Mutating a Minibinder Against a GreA/GreB Family Elongation Factor

The starting design, an 86-residue minibinder, laid its second and third helices across strands and loops of a GreA/GreB family elongation factor from Propionivibrio. All structures and binding effects were computed, and none was measured.

Target sequence: MQRMVPNKLLTCVSALDKSRLEALIEREFADRALSSSAIKVLHRLRTADLVVQPDDVPRDLVTMNSTVRLVDPIGCEEWELTLVYPEEHDPEENCWSILSTVGAEVFGHRIYQPTRAKRPDSESASWVVADIPFQPEARNWMTM

Starting binder: VSRSERERKARLLERALELAEEVREEFRKVVGKMPPKEYAKLILVFDFLDKYLDRIAESPDPGDLDDLELIEEIFSMWLEKLERAR

Folding the sequences together gives this model.
């Protein structure tokens, strides 16, 4: 029996990211209300169409520790950022915590998908995912 | 998924596809009339969003509403930009 999937976009999360992020959010918000960023992340984790093993992660999916290249669709500026856990948050180095507004927005996006991410020094209202130069789940040997 | 959400997705998708065609037409009109590097960059981003619209069109899931609204905003701004450049 063949599954009928007409090239539709399924939302996806790795089982590893789901486990780690749920634990992170439980820990960080044990004694306080969830931030809007945490709510957004949890919603994406809980409503994903697919939960997959790291080897099965689509190559066009923004995952934890991915480096993502975004483009401003109006001015065509580029913005390269790395999605990190909170202890590695460093906007000066374009490392954005999953719990930051930027990190929570880009997590789980796919190449070509528009985002509402906002770079602090830009007037652009949106950025489009153009590429994922580094995704931990991808096999590095195939890109060399 | 409610019937009203599916109907809203269908309207937003139809609007976005209509705008995409208008943007294609405007790109044709500005060939050679704007700096070549700027034109190439805009075409590339348009191709990204057009491919993403194809993915949305193939999906029955109305969860794409926010993305469709954002694409409409981008295409509308592009139409103004391209019309000024021709």
């Amino acid at each position: 029996m063949q599954r009928m999937v007409p090239n539709k976009l399924l939302t996806c999360v790795s089982a590893l990211d789901k486990s780690r992020l749920e634990a992170l959010i439980e820990r960080e918000f044990a004694d306080r209300a969830l931030s809007s960023s945490a709510i957004k992340v949890l919603h994406r984790l809980r409503t994903a169409d697919l939960v997959v093993q790291p080897d099965d992660v689509p190559r066009d999916l923004v995952t934890m520790n991915s480096t993502v290249r975004l483009v401003d669709p109006i001015g065509c500026e580029e913005w390269e950022l790395t999605l990190v856990y909170p202890e590695e948050h460093d906007p000066e180095e374009n490392c954005w915590s999953i719990l930051s507004t930027v990190g929570a927005e880009v997590f789980g996006h796919r190449i070509y998908q528009p985002t509402r991410a906002k770079r602090p020094d830009s007037e652009s209202a949106s950025w489009v995912v153009a590429d994922i130069p580094f995704q931990p789940e991808a096999r590095n040997w195939m890109t060399m | 998924v409610s019937r009203s959400e599916r109907e809203r997705k269908a309207r937003l998708l139809e609007r976005a596809l209509e705008l995409a065609e208008e943007v294609r037409e405007e790109f044709r009109k500005v060939v050679g009339k704007m700096p070549p590097k700027e034109y190439a960059k805009l075409i590339l981003v348009f191709d990204f969003l057009d491919k993403y619209l194809d993915r949305i069109a193939e999906s029955p899931d109305p969860g794409d509403l926010d993305d469709l609204e954002l694409i409409e905003e981008i295409f509308s701004m592009w139409l103004e930009k391209l019309e000024r450049a021709r």

On helix 2, Val45, Phe48, Leu49 and Tyr52 covered a largely nonpolar patch that included target Val71, Pro73, Tyr112, Pro114 and Val128. Helix 3 ran alongside, from target Arg116 to target Ile74. Each step mutated the best binder so far, called the reference.

Step 1 combined F48Y, L49M, E58T and L70I. Phe48 had touched target Tyr112 and Ala130; Leu49, target Pro114 and Val128; Glu58, target Pro6 and Asn7; and Leu70, target residues 114–116 and Ser126. The mutations yielded a far looser predicted binder. Tyr48 kept its partners, but Met49 lost target Pro114, Ile70 lost target Ser126, and Thr58 only grazed target Asn7, suggesting cumulative losses of packing.

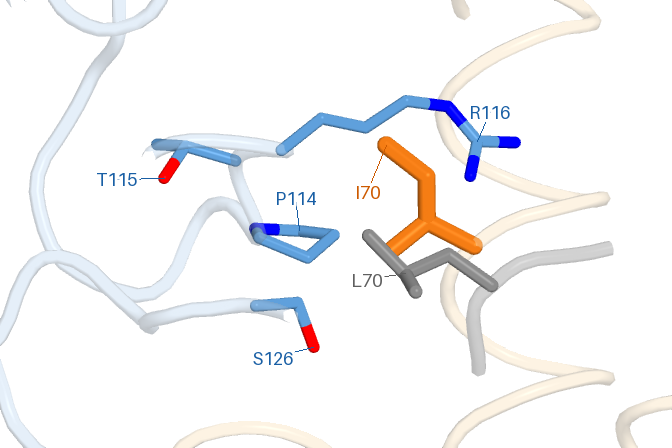
L70I beside target Pro114, Thr115, Arg116 and Ser126, with the old side chain gray, the new orange and the target blue. Throughout, dashed lines are the polar contacts of just the one model drawn; the text goes by what most predictions agree on, which may be fewer bonds.

Step 2 made Y52F, D67K, I71L and M77L. Tyr52 and Asp67 had hydrogen-bonded to target Gln113, while Ile71 touched target Pro114 and Met77 touched target Ile74. For predicted binding, the set was severely detrimental. No reliable pose emerged, though removing both partners of target Gln113 was a plausible cause.

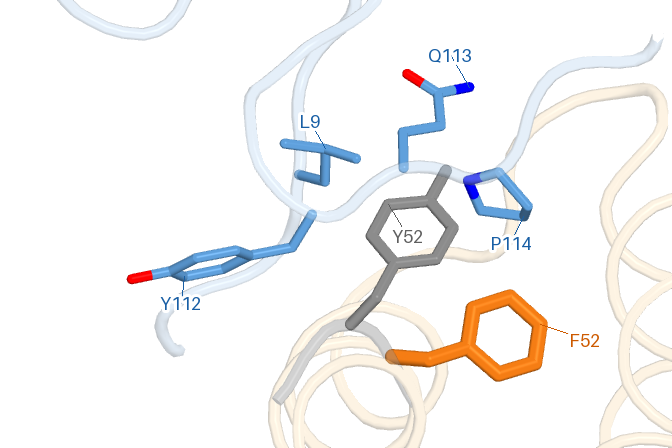
Y52F laid onto the earlier pose, with target Leu9, Tyr112, Gln113 and Pro114.

Step 3 exchanged neighbors through F48L and L49F, at positions that had covered target Tyr112, Ala130, Pro114 and Val128. With this pair, the binder was expected to fall far short of the reference. It could not be placed with confidence; perhaps the patch could not accommodate the relocated ring.

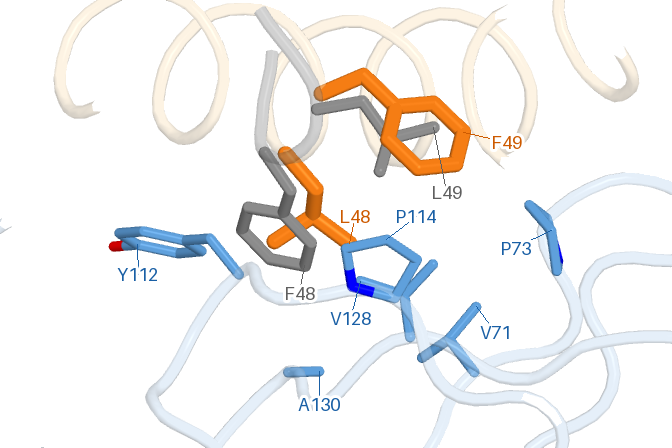
F48L and L49F with target Val71, Pro73, Tyr112, Pro114, Val128 and Ala130.

Step 4 introduced E38K, F48M and I71L. Glu38 had lacked a steady partner, Phe48 had touched target Tyr112 and Ala130, and Ile71 had met target Pro114. Here the mutations raised predicted binding, and the variant became the reference. Those contacts persisted, and binder Asp67 gained packing against target Gln113. Flexible methionine may have fitted better, but the contacts singled out no mutation.

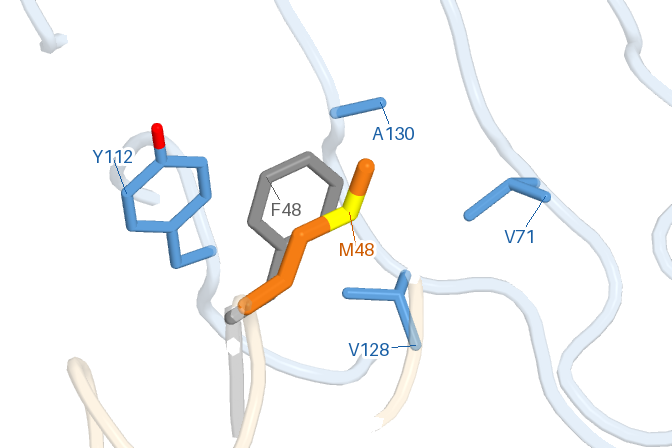
F48M with target Val71, Tyr112, Val128 and Ala130.

Step 5 tried I56V, P60A and L70Y. Only Leu70 had made steady contact, along target residues 114–116. Modelled binding suffered greatly. Tyr70 hydrogen-bonded to target Arg116 but left target Pro114 and Thr115, and binder Leu49 also lost that proline. The ring may have been too bulky to lie along the loop.

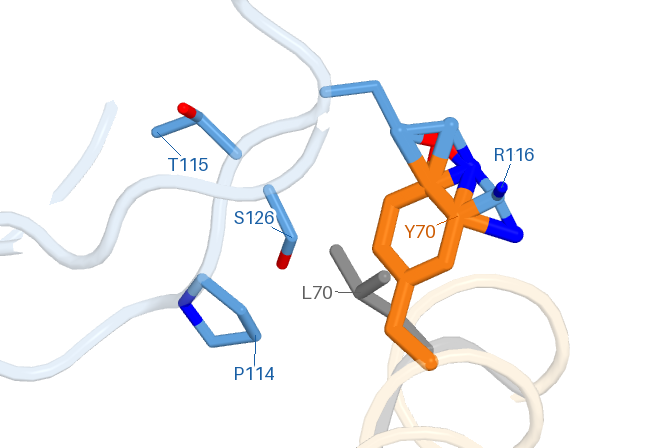
L70Y with target Pro114, Thr115, Arg116 and Ser126.

Step 6 brought E5Q, L42M, S59T and W78F. Glu5 had no steady partner, while Leu42, Ser59 and Trp78 had touched target Cys76, Lys8 and Pro73, respectively. The set yielded a tighter predicted binder, the new reference. Thr59 added a hydrogen bond to the backbone of target Leu9. Phe78 gave up tryptophan's backbone hydrogen bond but, like binder Lys81, gained packing against target Ile74. Either region could have supplied the benefit.

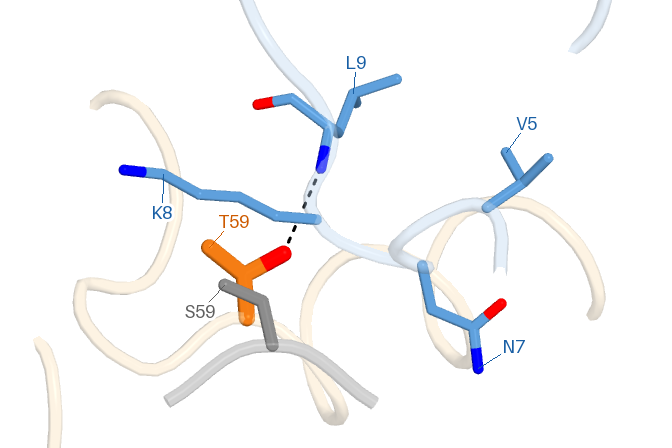
S59T with target Val5, Asn7, Lys8 and Leu9.

Step 7 applied M42R, V45L, L49F and L70F. Met42 had only brushed the surface, whereas Val45, Leu49 and Leu70 had covered target Val71, Pro73, Val128 and residues 114–116. The combination was strongly detrimental to computed binding. No dependable pose was found, possibly because three enlarged side chains crowded the interface.

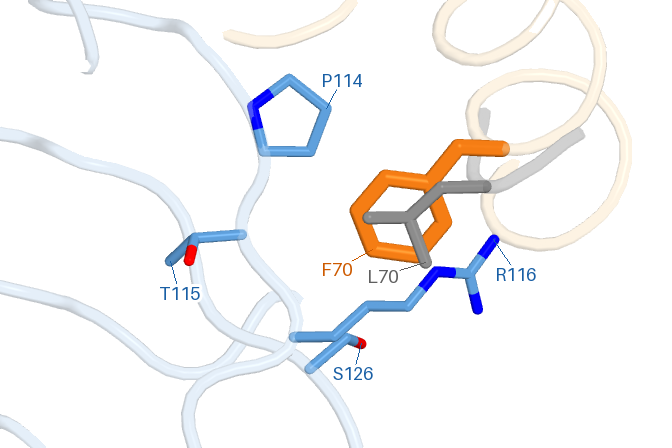
L70F with target Pro114, Thr115, Arg116 and Ser126.

Step 8 paired M42E with I74L. Met42 had grazed target Pro73, Ile74 and Cys76, and the binder's own Ile74 had rested on target Pro73 and Ser126. With both included, the binder was predicted to underperform the reference badly. Leu74 lost target Ser126, and Glu42 lay against target Cys76. Altered branching or a poorly solvated charge might have been responsible.

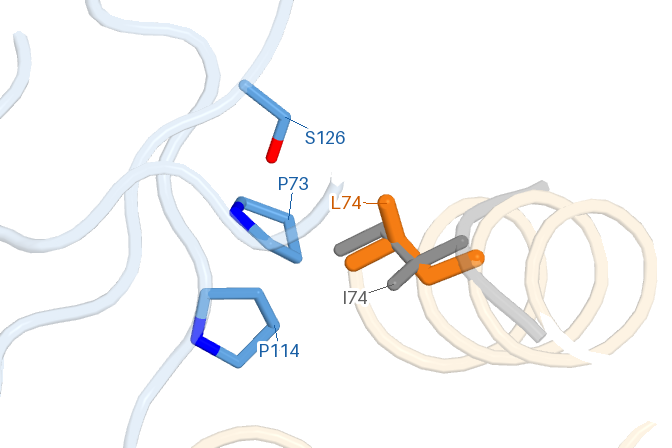
Binder I74L with target Pro73, Pro114 and Ser126.

Step 9 made M48F, L71Q, M77L and F78R. Met48 had touched target Tyr112 and Ala130, Leu71 had met target Pro114, and Met77 and Phe78 had shared target Ile74. Here the mutations sharply lowered predicted binding. The pose was uncertain, but glutamine and arginine probably suited these nonpolar contacts poorly.

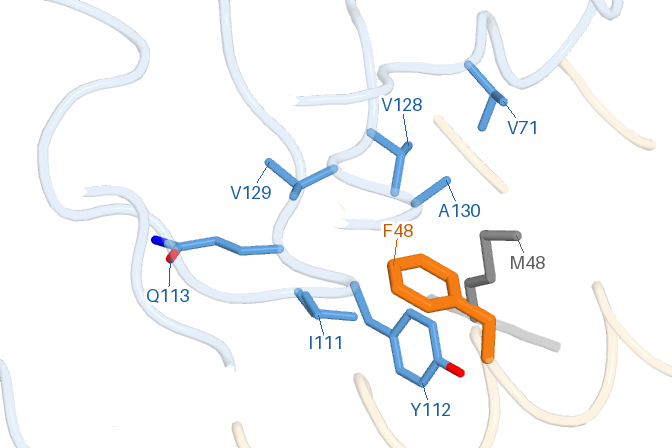
M48F laid onto the earlier pose, with target Val71, Ile111, Tyr112, Val128 and Ala130.

Step 10 combined V45T, L49E, F78R and K81H. The old residues had covered target Val71, Pro73, Ile74, Pro114 and Val128. Computed binding suffered heavily, and no trustworthy arrangement emerged. Burying polar or charged groups against hydrocarbon strips away their water without compensation, a likely penalty here.

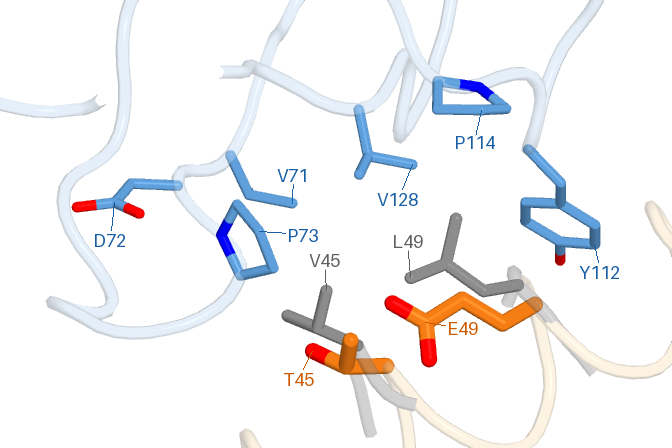
V45T and L49E laid onto the earlier pose, with target Val71, Pro73, Pro114 and Val128.

Step 11 tried K51V and Y52N. Both old residues had touched target Tyr112, and Tyr52 had also reached target Leu9, Gln113 and Pro114. The pair yielded a looser predicted binder. Val51 kept its partner, but Asn52 lost target Leu9, Pro114 and the hydrogen bond to Gln113. Asparagine was apparently too short to replace tyrosine.

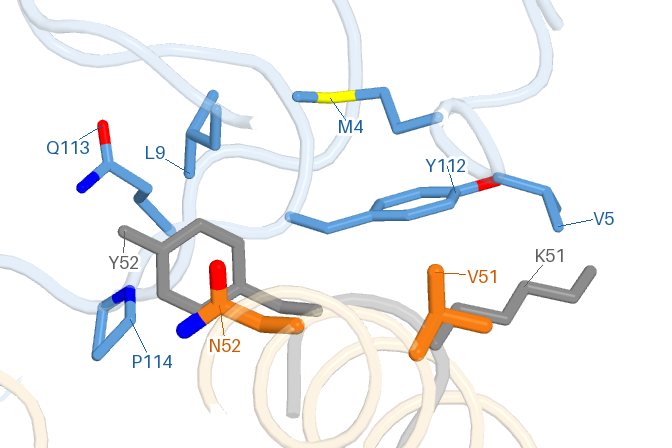
Y52N and K51V with target Leu9, Tyr112, Gln113 and Pro114.

Step 12 introduced V45M, L49Q, D66E and F78P. Val45 and Phe78 had shared target Pro73, Leu49 had touched target Pro114 and Val128, and Asp66 had skimmed target Arg116. For modelled binding, the set was highly detrimental. Without a credible pose the cause stayed unclear, although proline could have distorted helix 3 and glutamine weakened nonpolar packing.

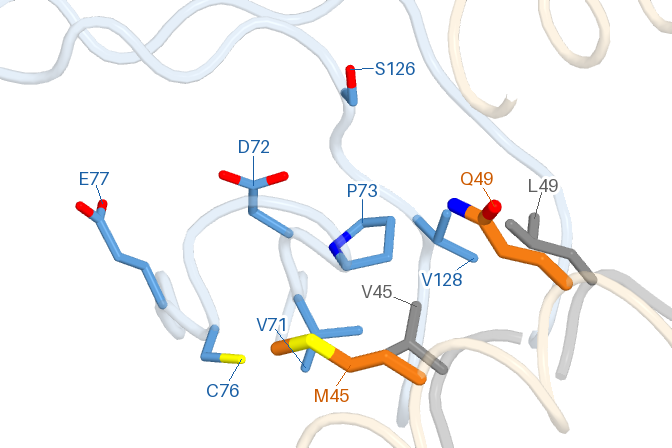
V45M and L49Q with target Val71, Pro73, Cys76, Ser126 and Val128.

Step 13 applied Y52Q, T59L, D67L and L70I. Tyr52 and Asp67 had hydrogen-bonded to target Gln113, and Thr59 to the backbone of target Leu9, while Leu70 lined target residues 114–116. Carrying these mutations, the binder was expected to trail far behind the reference. Those hydrogen bonds vanished, as did the salt bridge from binder Arg55 to target Asp60, suggesting that this side had lost its polar anchors.

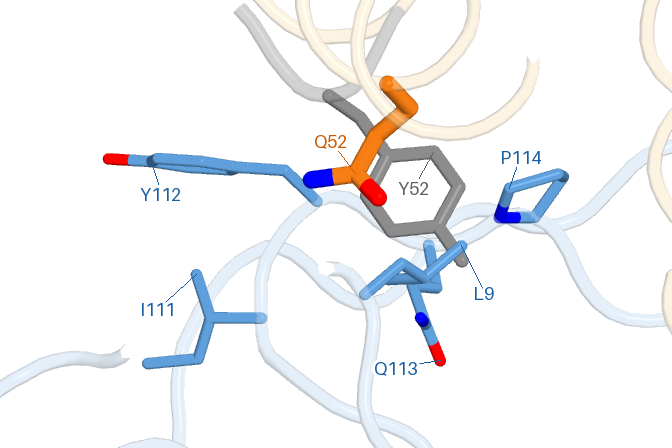
Y52Q with target Leu9, Ile111, Tyr112, Gln113 and Pro114.

Step 14 paired the reversion K38E with I43L. Lys38 had by now touched target Cys76 and hydrogen-bonded to the backbone of target Ile74; Ile43 had no steady partner. Here the mutations raised predicted binding and were carried into the reference. Glu38 only brushed target Cys76, Leu43 made no lasting contact, and binder Lys81 took up a hydrogen bond to the same backbone. These contacts did not clearly explain the gain.

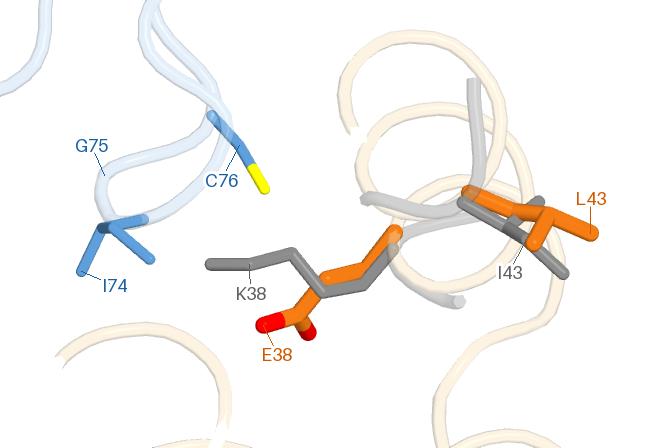
K38E and I43L with target Ile74, Gly75 and Cys76.

Step 15 made V31E, V45A, L70E and M77Q. Val31 had lacked a steady partner; Val45 had touched target Val71, Pro73 and Val128; Leu70, target residues 114–116; and Met77, target Ile74. Predicted binding was essentially unaffected, and the reference stood. Ala45 retained only target Pro73, but binder Met48 and Leu49 gained packing, and Glu70 formed a salt bridge with target Arg116 while still touching target Pro114. Gains may have balanced losses.

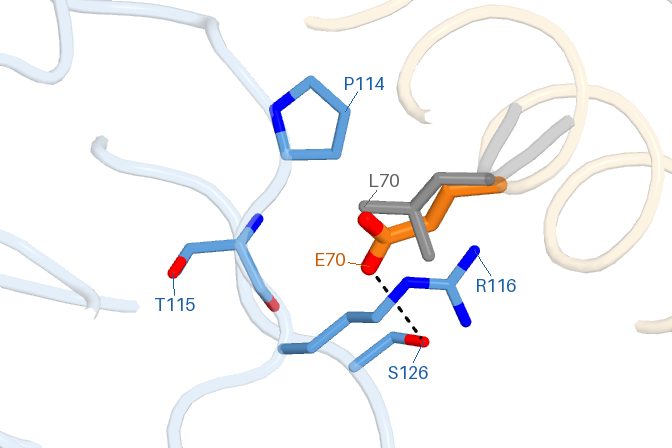
L70E with target Pro114, Thr115, Arg116 and Ser126.

Step 16 tried L70V and F78N. Leu70 had lined target residues 114–116, and Phe78 had covered target Pro73 and Ile74. The pair yielded a much looser predicted binder. Val70 lost target Thr115, and Asn78 traded its packing for a hydrogen bond to the backbone of target Pro73, apparently too little to repay the lost nonpolar contact.

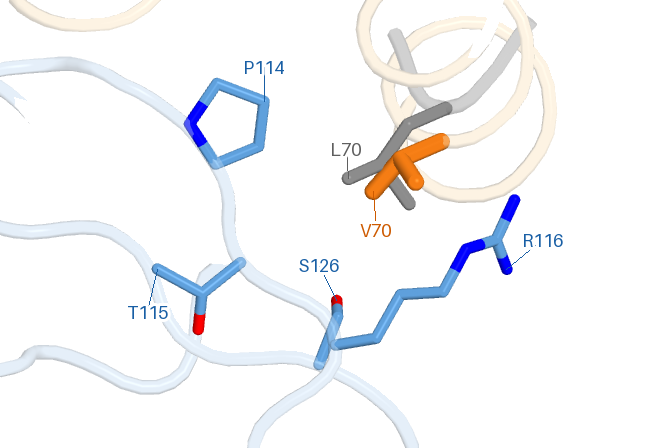
L70V with target Pro114, Thr115, Arg116 and Ser126.

Step 17 combined K41E, R55N and L71V. Lys41 had touched target Cys76, Leu71 had met target Pro114, and Arg55 had paired with target Asp60 near the like-charged target Arg110. The set was very detrimental to computed binding. Asn55 touched target Leu9 but lost the salt bridge, while Glu41 and Val71 scarcely reached their partners. These losses probably outweighed any relief of repulsion.

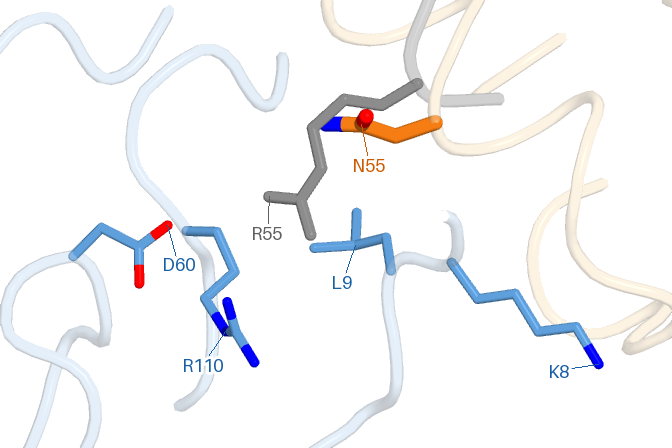
R55N with target Lys8, Leu9, Asp60 and Arg110.

Step 18 introduced V45A and K51H. Val45 had touched target Val71, Pro73 and Val128, and Lys51 had rested on target Tyr112. With both included, the binder was predicted to track the reference closely, and it was not adopted. Ala45 kept only target Pro73, and His51 kept its partner. Binder Leu49 again reached that proline, perhaps compensating for the smaller alanine.

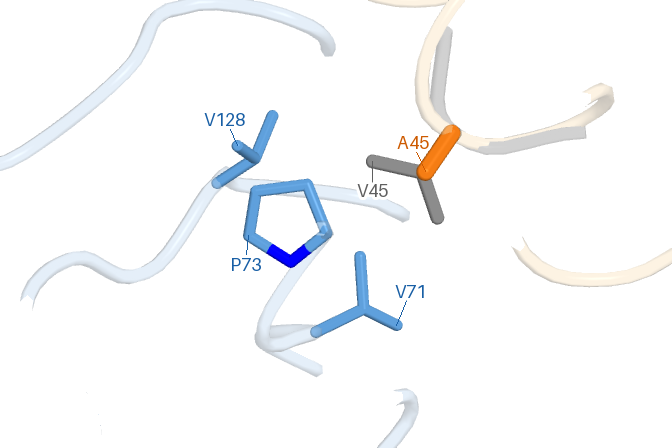
V45A with target Val71, Pro73 and Val128.

The best design came from step 14 and was predicted to bind far better than the start, with a confidently modelled interface. It carried E5Q, L42M, I43L, F48M, S59T, I71L and W78F, position 38 having returned to glutamate.

Final binder: VSRSQRERKARLLERALELAEEVREEFRKVVGKMPPKEYAKMLLVFDMLDKYLDRIAETPDPGDLDDLELLEEIFSMFLEKLERAR

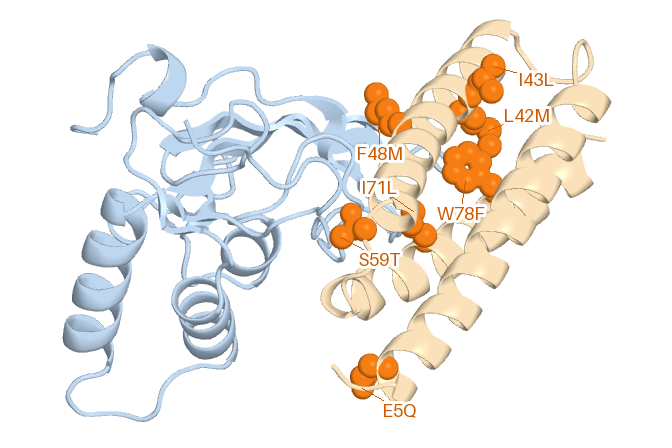
The final complex, with the target pale blue, the binder pale orange and side chains differing from the start as orange spheres.

The predictions favored a nonpolar center of moderately sized side chains: Met48 against target Tyr112 and Ala130, Leu49, Leu70 and Leu71 around target Pro114, and Phe78 over target Pro73 and Ile74. Around it they favored matched polar groups: Tyr52 and Asp67 for target Gln113, Arg55 for target Asp60, Thr59 for the backbone of target Asn7 and Leu9, and acidic Asp66 and Glu73 for target Arg116.

Because mutations came in groups, these preferences remained inferences. Binder position 45 tolerated alanine, 51 histidine, 70 glutamate and 77 glutamine in the combinations tried. The predictions disfavored variants with aromatic rings at 49 or 70, isoleucine or valine at 70, polar side chains at 49, 71 or 78, or a replacement for Tyr52.